# Side-chain changes in a minibinder against pyrrolidone-carboxylate peptidase

The target is pyrrolidone-carboxylate peptidase from Thermococcus onnurineus.

Target sequence: MKVLITGFEPFGGEEINPSWEAVRRLPDEIAGAELIKRQLPVTFRGVRELLPRLIVETKPDLVILTGQAGGRPNITVERVAINVMDSTMPDNEGYTPEDEPIFEGAPDAYFATLPIKAIVKALREAKIPAAVSNTAGTYVCNTAMYTVLHTIAVAGMETKAGFIHVPFIHEQALDKPRPSMALETVVKAYEVIIKTSLKA

Starting binder sequence: RMNLRKILEEFVRASKKGKINLEKFLKLFYSVFSDEEREELIEIAEELEKEGKMPVDIRHIFK

The two are predicted to dock like this:
């Protein structure tokens, strides 16, 4: 079994991204599954170009994309990605799309194929605040989630995939009043998410 | 390094079994490929077409 798990590079003036900090701290194997760890660019173009190649090259059984959702106090498991790029915040290449499709002529939306409710239940049982989110936004994280799900669909793969948003970690909140979660707790959450997803 | 010929042959076989839409797959990868990768994809697809292996008209796909 192969699990592709991703985090993002820093963006928005932050020096770190908790999603990548957590991914890189994971062991190389969990519950008999090999972890393939990749850091994604925070660019609309980059995730659209990289993720289809990565999926067909590695042929993972499970794809868990992770990213920072600053201001959220809990881990959120995304239900849906939509075929829209829309942002007033530039990506790391300075691009600010306005109501543009991710892929012209592709479906409006894809549901995650992770066991999203079982994941939230398992996280809460582990004393980790978590919820289902019904929007991943329209920034690079949504584009990455949509791109993976679309690639899986058009390639006819059995791969299960979805997106996890994480809060700021404590290092990002030392001098700013913002909700945060301990990095160690985010790492544990990723282990719970992977184990729960492998059982489904 | 992606072995594009091997990958395309696998997806052509999957398309013949009705498992995927090869046209949508090719359009996706053409849209995300560099100019060099697009040229390689076209060359391989043309070779497979000459071998009678391509189930779709590739000229329509690669505008």
């Amino acid at each position: 079994m192969k699990v592709l798990i991703t985090g993002f590079e820093p963006f928005g003036g932050e020096e770190i991204n908790p999603s990548w900090e957590a991914v890189r701290r994971l062991p190389d194997e969990i519950a008999g599954a090999e972890l393939i760890k990749r850091q994604l660019p925070v660019t609309f173009r980059g995730v659209r170009e990289l993720l289809p190649r990565l999926i067909v090259e590695t042929k993972p059984d499970l794809v868990i994309l992770t990213g920072q959702a600053g201001g959220r106090p809990n881990i959120t498991v995304e239900r849906v990605a939509i075929n829209v790029m829309d942002s007033t915040m530039p990506d790391n290449e300075g691009y600010t799309p306005e109501d543009e499709p991710i892929f012209e002529g592709a479906p409006d939306a894809y549901f995650a194929t992770l066991p999203i409710k079982a994941i939230v239940k398992a996280l809460r049982e582990a004393k980790i605040p978590a919820a289902v989110s019904n929007t991943a936004g329209t920034y690079v994280c949504n584009t990455a989630m949509y791109t993976v799900l679309h690639t899986i669909a058009v390639a006819g793969m059995e791969t299960k995939a979805g997106f996890i948003h994480v809060p700021f970690i404590h290092e990002q909140a030392l001098d700013k009043p913002r909700p945060s979660m301990a990095l160690e707790t985010v790492v544990k959450a990723y282990e719970v998410i992977i184990k729960t997803s492998l059982k489904a | 390094r992606m072995n594009l010929r091997k990958i395309l042959e696998e997806f052509v076989r999957a398309s013949k079994k009705g498992k995927i839409n090869l046209e949508k797959f090719l359009k996706l990868f053409y849209s995300v490929f560099s100019d060099e990768e697009r040229e390689e994809l076209i060359e391989i697809a043309e070779e497979l077409e000459k071998e009678g292996k391509m189930p779709v008209d590739i000229r329509h796909i690669f505008k």

Every structure and every verdict on binding here comes from a prediction of the interface, not from a measurement.

Step 1. Lys19→Tyr/Lys24→Phe/Phe29→Val in the binder is predicted to diminish binding greatly, so the starting design remains the parent sequence. In the parent, loop residue Lys19 grazes target Gly156, while on helix 2 Lys24 rests on target Val154 and Phe29 covers target Pro52 and Val56. The variant cannot be placed reliably, so its contacts are unknown. Valine may be too short to cover that nonpolar surface, though either of the other substitutions could share the blame.

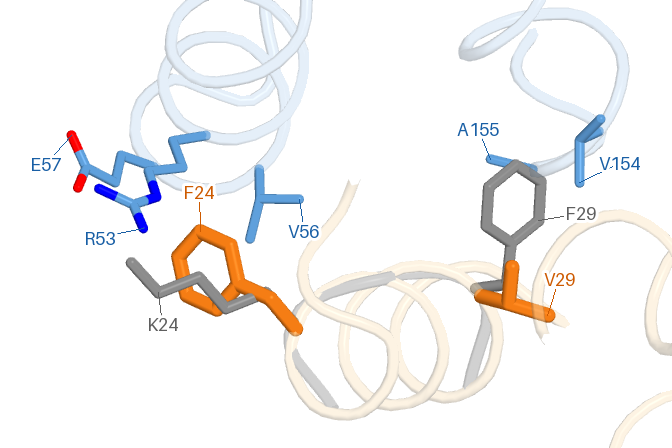
Phe29→Val and Lys24→Phe near target Arg53, Val56 and Val154, with the old binder overlaid on the new pose, old side chains gray, new ones orange and target residues blue. Only one of the repeated predictions is pictured each time, with dashes for its possible hydrogen bonds; only those that persist from model to model count as bonds in the text.

Step 2. With Ile7→Val/Ile20→Met/Phe29→Met, predicted affinity increases, and this variant becomes the parent sequence. Val7 on helix 1 settles against target Val56, which Ile7 only brushes. Met20 keeps the loop's contacts with target Ala155 and Gly156, and Met29 still covers target Pro52 and Val56. Binder Met2 and Phe25 now reach Val56 too. The substitutions together may let nonpolar side chains fit more closely around this target valine.

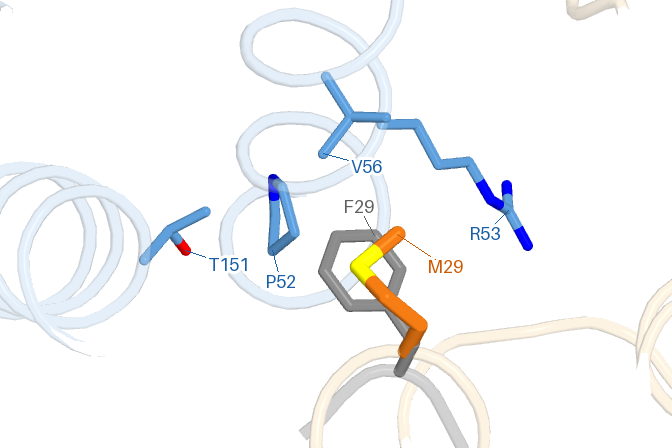
Phe29→Met beside target Pro52, Arg53, Val56 and Thr151.

Step 3. Lys24→Phe/Met29→Val/Phe33→Gln is strongly disfavored by the calculation and is dropped. In the parent sequence, Met29 lies against target Pro52 and Val56, whereas Lys24 and loop residue Phe33 only skim target Val154 and Arg53, respectively. No dependable pose emerges for the variant. Phe24 and Val29 also appear together in step 1, which casts suspicion on that pair without separating them.

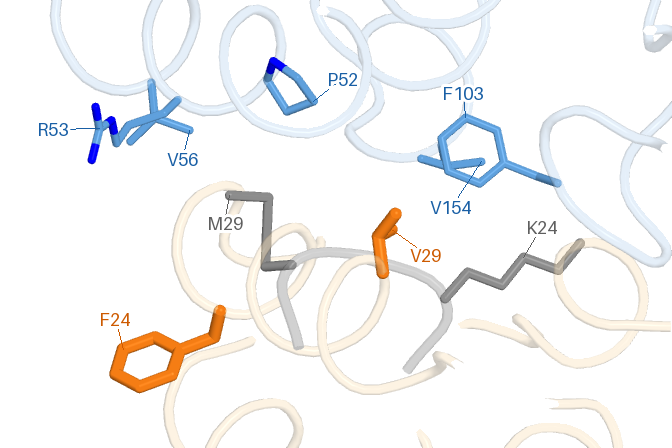
Met29→Val and Lys24→Phe with target Pro52, Arg53, Val56, Phe103 and Val154.

Step 4. After Lys19→Tyr/Met20→Ile/Val32→Lys, predicted binding is sharply reduced, and the parent sequence stands. Val32 on helix 2 sits against target Pro52 and Phe103 and makes a backbone hydrogen bond to target Arg53; where the variant sits is uncertain. The starting design already accommodates Ile20, making it a less likely cause. Burying a lysine's charge in a nonpolar site is costly and could explain the loss, although Tyr19 cannot be cleared.

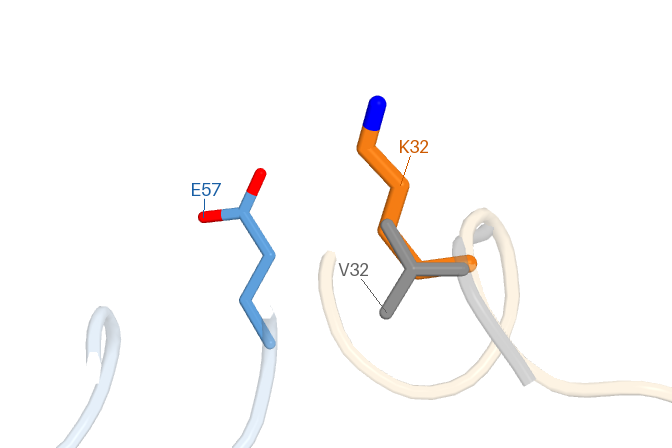
Val32→Lys with target Edu57, the old binder superimposed on the new pose.

Step 5. Met2→Phe/Leu28→Phe is predicted to boost binding, and both substitutions are carried forward. On helix 2, Phe28 retains the leucine's contacts with target Phe103, His150, Thr151 and Val154 and extends to target Pro52. Phe2, in the opening loop, stays on target Arg53 and Glu57 but leaves Val56 in this model. Binder Phe11 also gains target Lys59 and Met157, and binder Phe25 gains target Val154. The broader ring at position 28 plausibly fills its site better, though Phe2 may contribute.

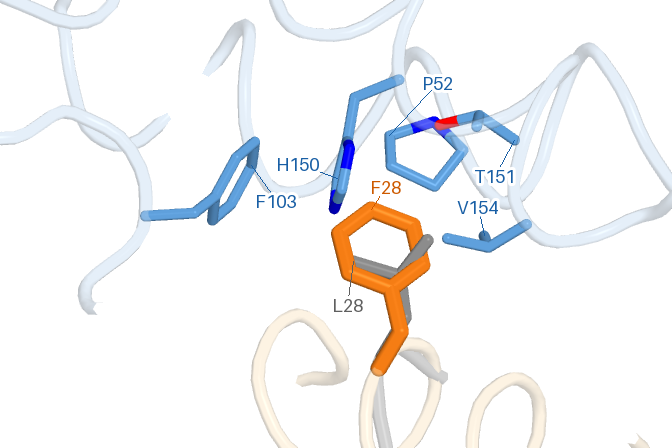
Leu28→Phe among target Pro52, Phe103, His150, Thr151 and Val154.

Step 6. Lys6→Arg/Ala14→Arg leaves predicted binding essentially unchanged, and neither substitution is kept. Both positions lie on helix 1 and lack a lasting target contact in the parent sequence. Arg6 remains free, while Arg14 donates a hydrogen bond to the backbone of target Gly156. Binder Glu10 and Met20 gain some packing, but the contacts that Phe11 and Phe25 acquire in step 5 disappear, so gains and losses may cancel.

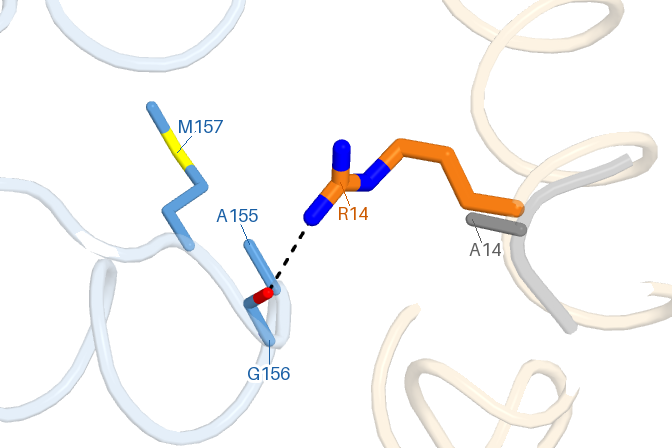
Ala14→Arg next to target Ala155, Gly156 and Met157.

Step 7. For Phe11→Glu/Lys24→Ile/Phe25→Ile/Phe28→Trp, predicted affinity decreases steeply, and the parent sequence is retained. In the parent, Phe11 on helix 1 contacts target Val56, Lys59, Ala155 and Met157, Phe25 on helix 2 meets target Val56, Val154 and Ala155, and Phe28 fills the neighboring site. The variant has no trustworthy placement. Adding a charge, removing one more ring and enlarging another probably disrupts this aromatic cluster, but the individual effects cannot be told apart.

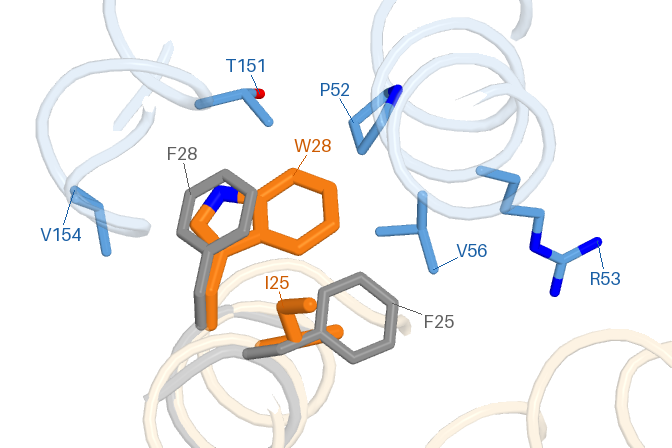
Phe28→Trp and Phe25→Ile near target Pro52, Val56, Thr151 and Val154, with the old binder overlaid on the new pose.

Step 8. Arg1→Gln/Glu10→Asp/Glu43→Arg/Glu49→Lys is slightly favored by the calculation, and all four enter the parent sequence. Asp10 on helix 1 preserves the salt bridge to target Lys59 and now also packs against it, perhaps because the shorter acid holds the lysine closer. Binder Met20 regains target Gly156. Position 1 grazes target Glu57 as before, and binder positions 43 and 49 on helix 3 have no persistent target contact, so any contribution from them is unexplained.

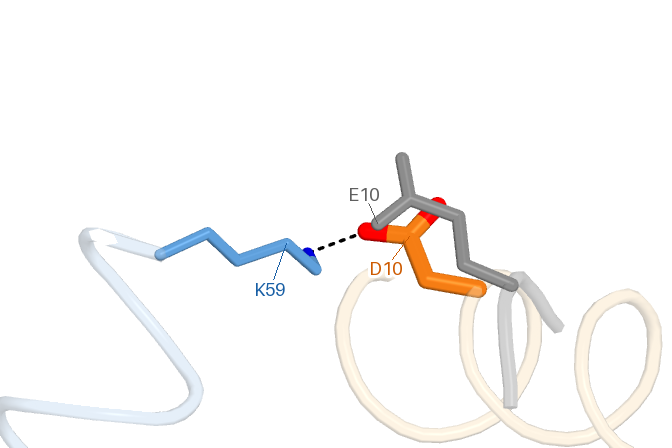
Glu10→Asp beside target Lys59.

Step 9. Gln1→Ser/Asp10→Glu/Phe28→Leu is predicted to diminish binding and is set aside. Ser1 loses the faint touch on target Glu57, Glu10 keeps only the salt bridge to target Lys59, and Leu28 falls short of target Pro52. Binder Phe11 and Met20 also lose packing, although Val32 picks up target Arg48 and Glu49. The result fits a preference for the ring at position 28, but reverting position 10 may matter as well.

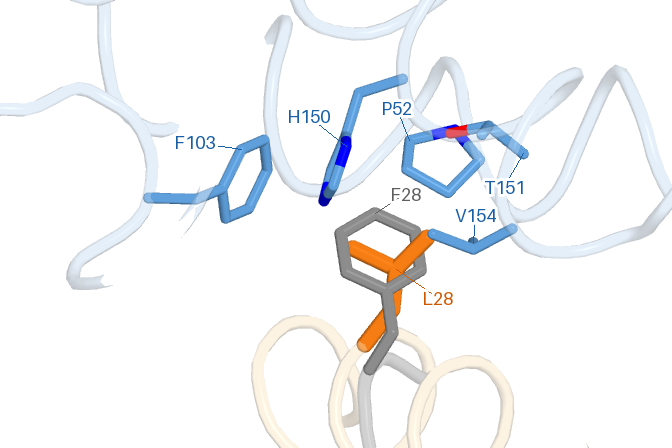
Phe28→Leu among target Pro52, Phe103, His150, Thr151 and Val154.

Step 10. With Ala14→Arg/Ser34→Asn, predicted affinity stays about level, so the parent sequence holds. Arg14 again hydrogen-bonds to the backbone of target Gly156, while binder Phe25 loses target Val154. Loop position 34 has no stable partner on the target with either side chain. An exposed hydrogen bond may gain little because it replaces bonds to water.

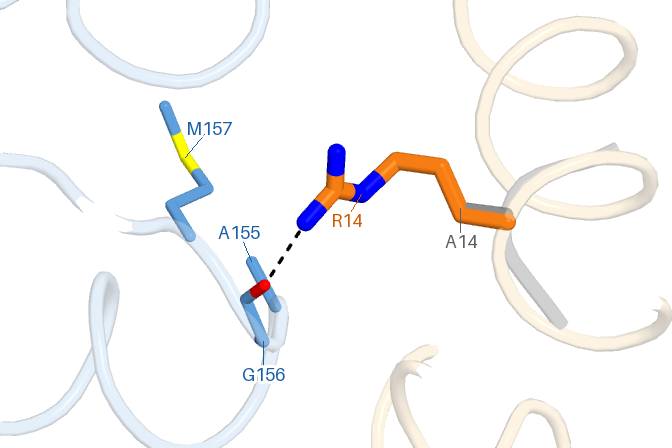
Ala14→Arg with target Ala155, Gly156 and Met157.

Step 11. Asn3→Asp/Ala14→Arg is neither favored nor disfavored by the calculation and is not adopted. In the opening loop, Asp3 gives up the asparagine's marginal contact with target Glu57. Arg14 now bonds to the backbone of both target Ala155 and Gly156, but binder Phe11 slips off target Lys59, possibly offsetting the gain.

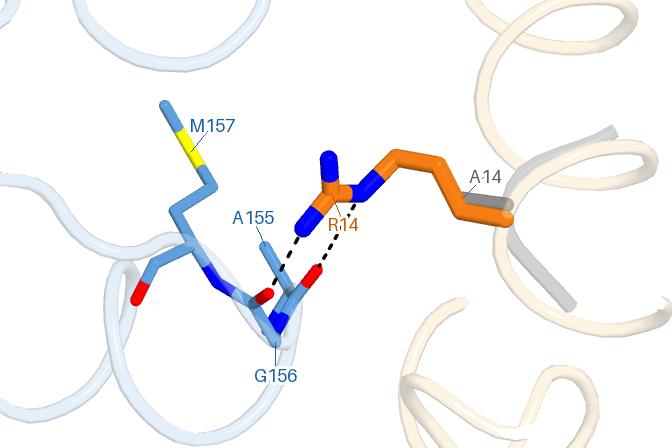
Ala14→Arg alongside target Ala155, Gly156 and Met157.

Step 12. When Lys6→Arg/Ala14→Arg is applied to the current parent sequence, predicted binding is again practically unchanged, and the pair is left behind. Here Lys6 lies near the like-charged target Lys59, an encounter that Arg6 avoids. Arg14 bonds to the backbone of target Gly156, while binder Phe11 loses target Lys59 and binder Phe25 loses target Val154. Polar gains again seem to be traded for packing.

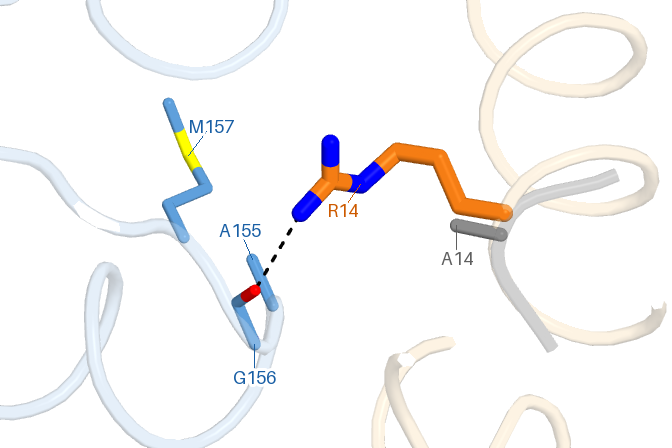
Ala14→Arg near target Ala155, Gly156 and Met157.

Step 13. Lys6→Arg/Asn21→Asp/Glu23→Lys makes little difference to predicted affinity, and the parent sequence stays. Loop position 21 skims target Val154 with either side chain, and position 23 on helix 2 never engages the target steadily. Arg6 removes the close approach to target Lys59 with no packing lost elsewhere, which suggests that this repulsion is minor.

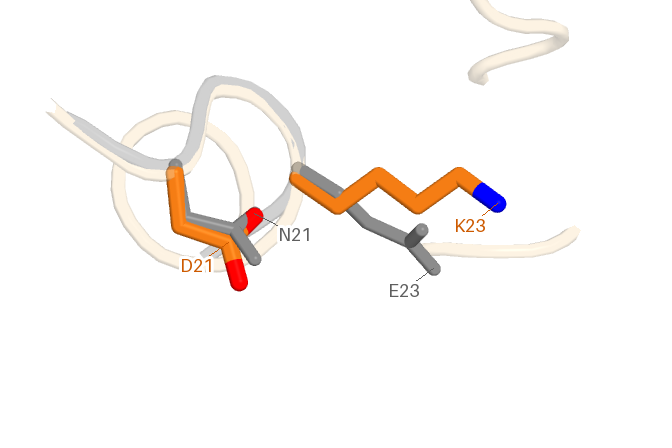
Asn21→Asp and Glu23→Lys, with no target residue near enough to draw.

Step 14. With Asp10→Glu/Ala14→Lys/Phe28→Leu, predicted binding is reduced, and the variant is discarded. Lys14 hydrogen-bonds to the backbone of target Ala155 and Gly156, and binder Val32 gains contacts with target Arg48 and Arg53. However, Leu28 misses target Pro52, Glu10 keeps its salt bridge but not its packing on target Lys59, and binder Val7 and Phe11 lose contacts. Steps 9 and 14 share Glu10 and Leu28, pointing to one or both as the cause.

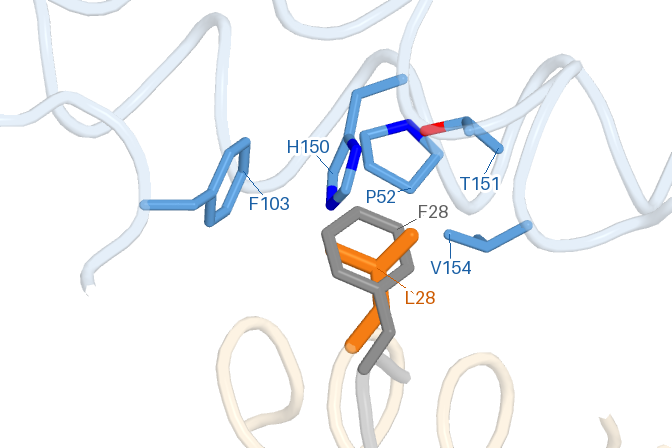
Phe28→Leu with target Pro52, Phe103, His150, Thr151 and Val154.

The best design overall comes from step 8 and also carries the substitutions of steps 2 and 5. Its predicted binding is greatly improved over the start, and its interface is modelled with moderate confidence.

Final binder sequence: QFNLRKVLEDFVRASKKGKMNLEKFLKFMYSVFSDEEREELIRIAEELKKEGKMPVDIRHIFK

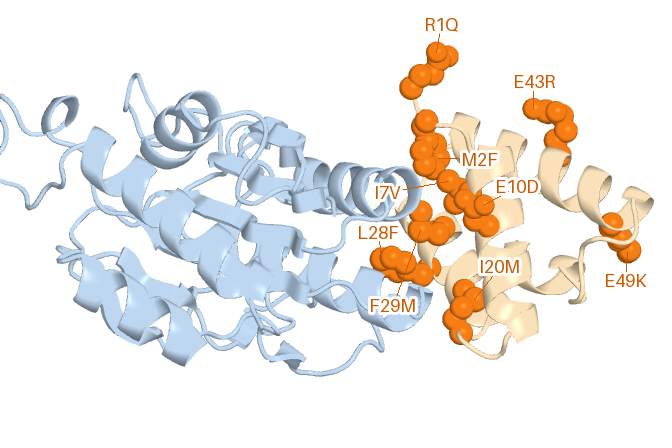
The whole final complex, with the target pale blue, the binder pale orange and side chains that differ from the start as orange spheres.

For this target, the predictions favor a nonpolar binder face covering target Pro52, Val56, Phe103, Val154 and Ala155. Phenylalanines at binder positions 11, 25 and 28 form its center, supported by methionines at 20 and 29 and valines at 7 and 32. At the rim, binder Phe2 and Phe33 lie along target Arg53, and acidic Asp10 and Glu37 pair with target Lys59 and Arg53, respectively. Extra hydrogen bonds from position 14 bring no evident predicted benefit. The calculation disfavors variants that put a charge at position 11 or 32, combine Phe24 with Val29, or return to Leu28 with Glu10, though none of these substitutions is tested alone.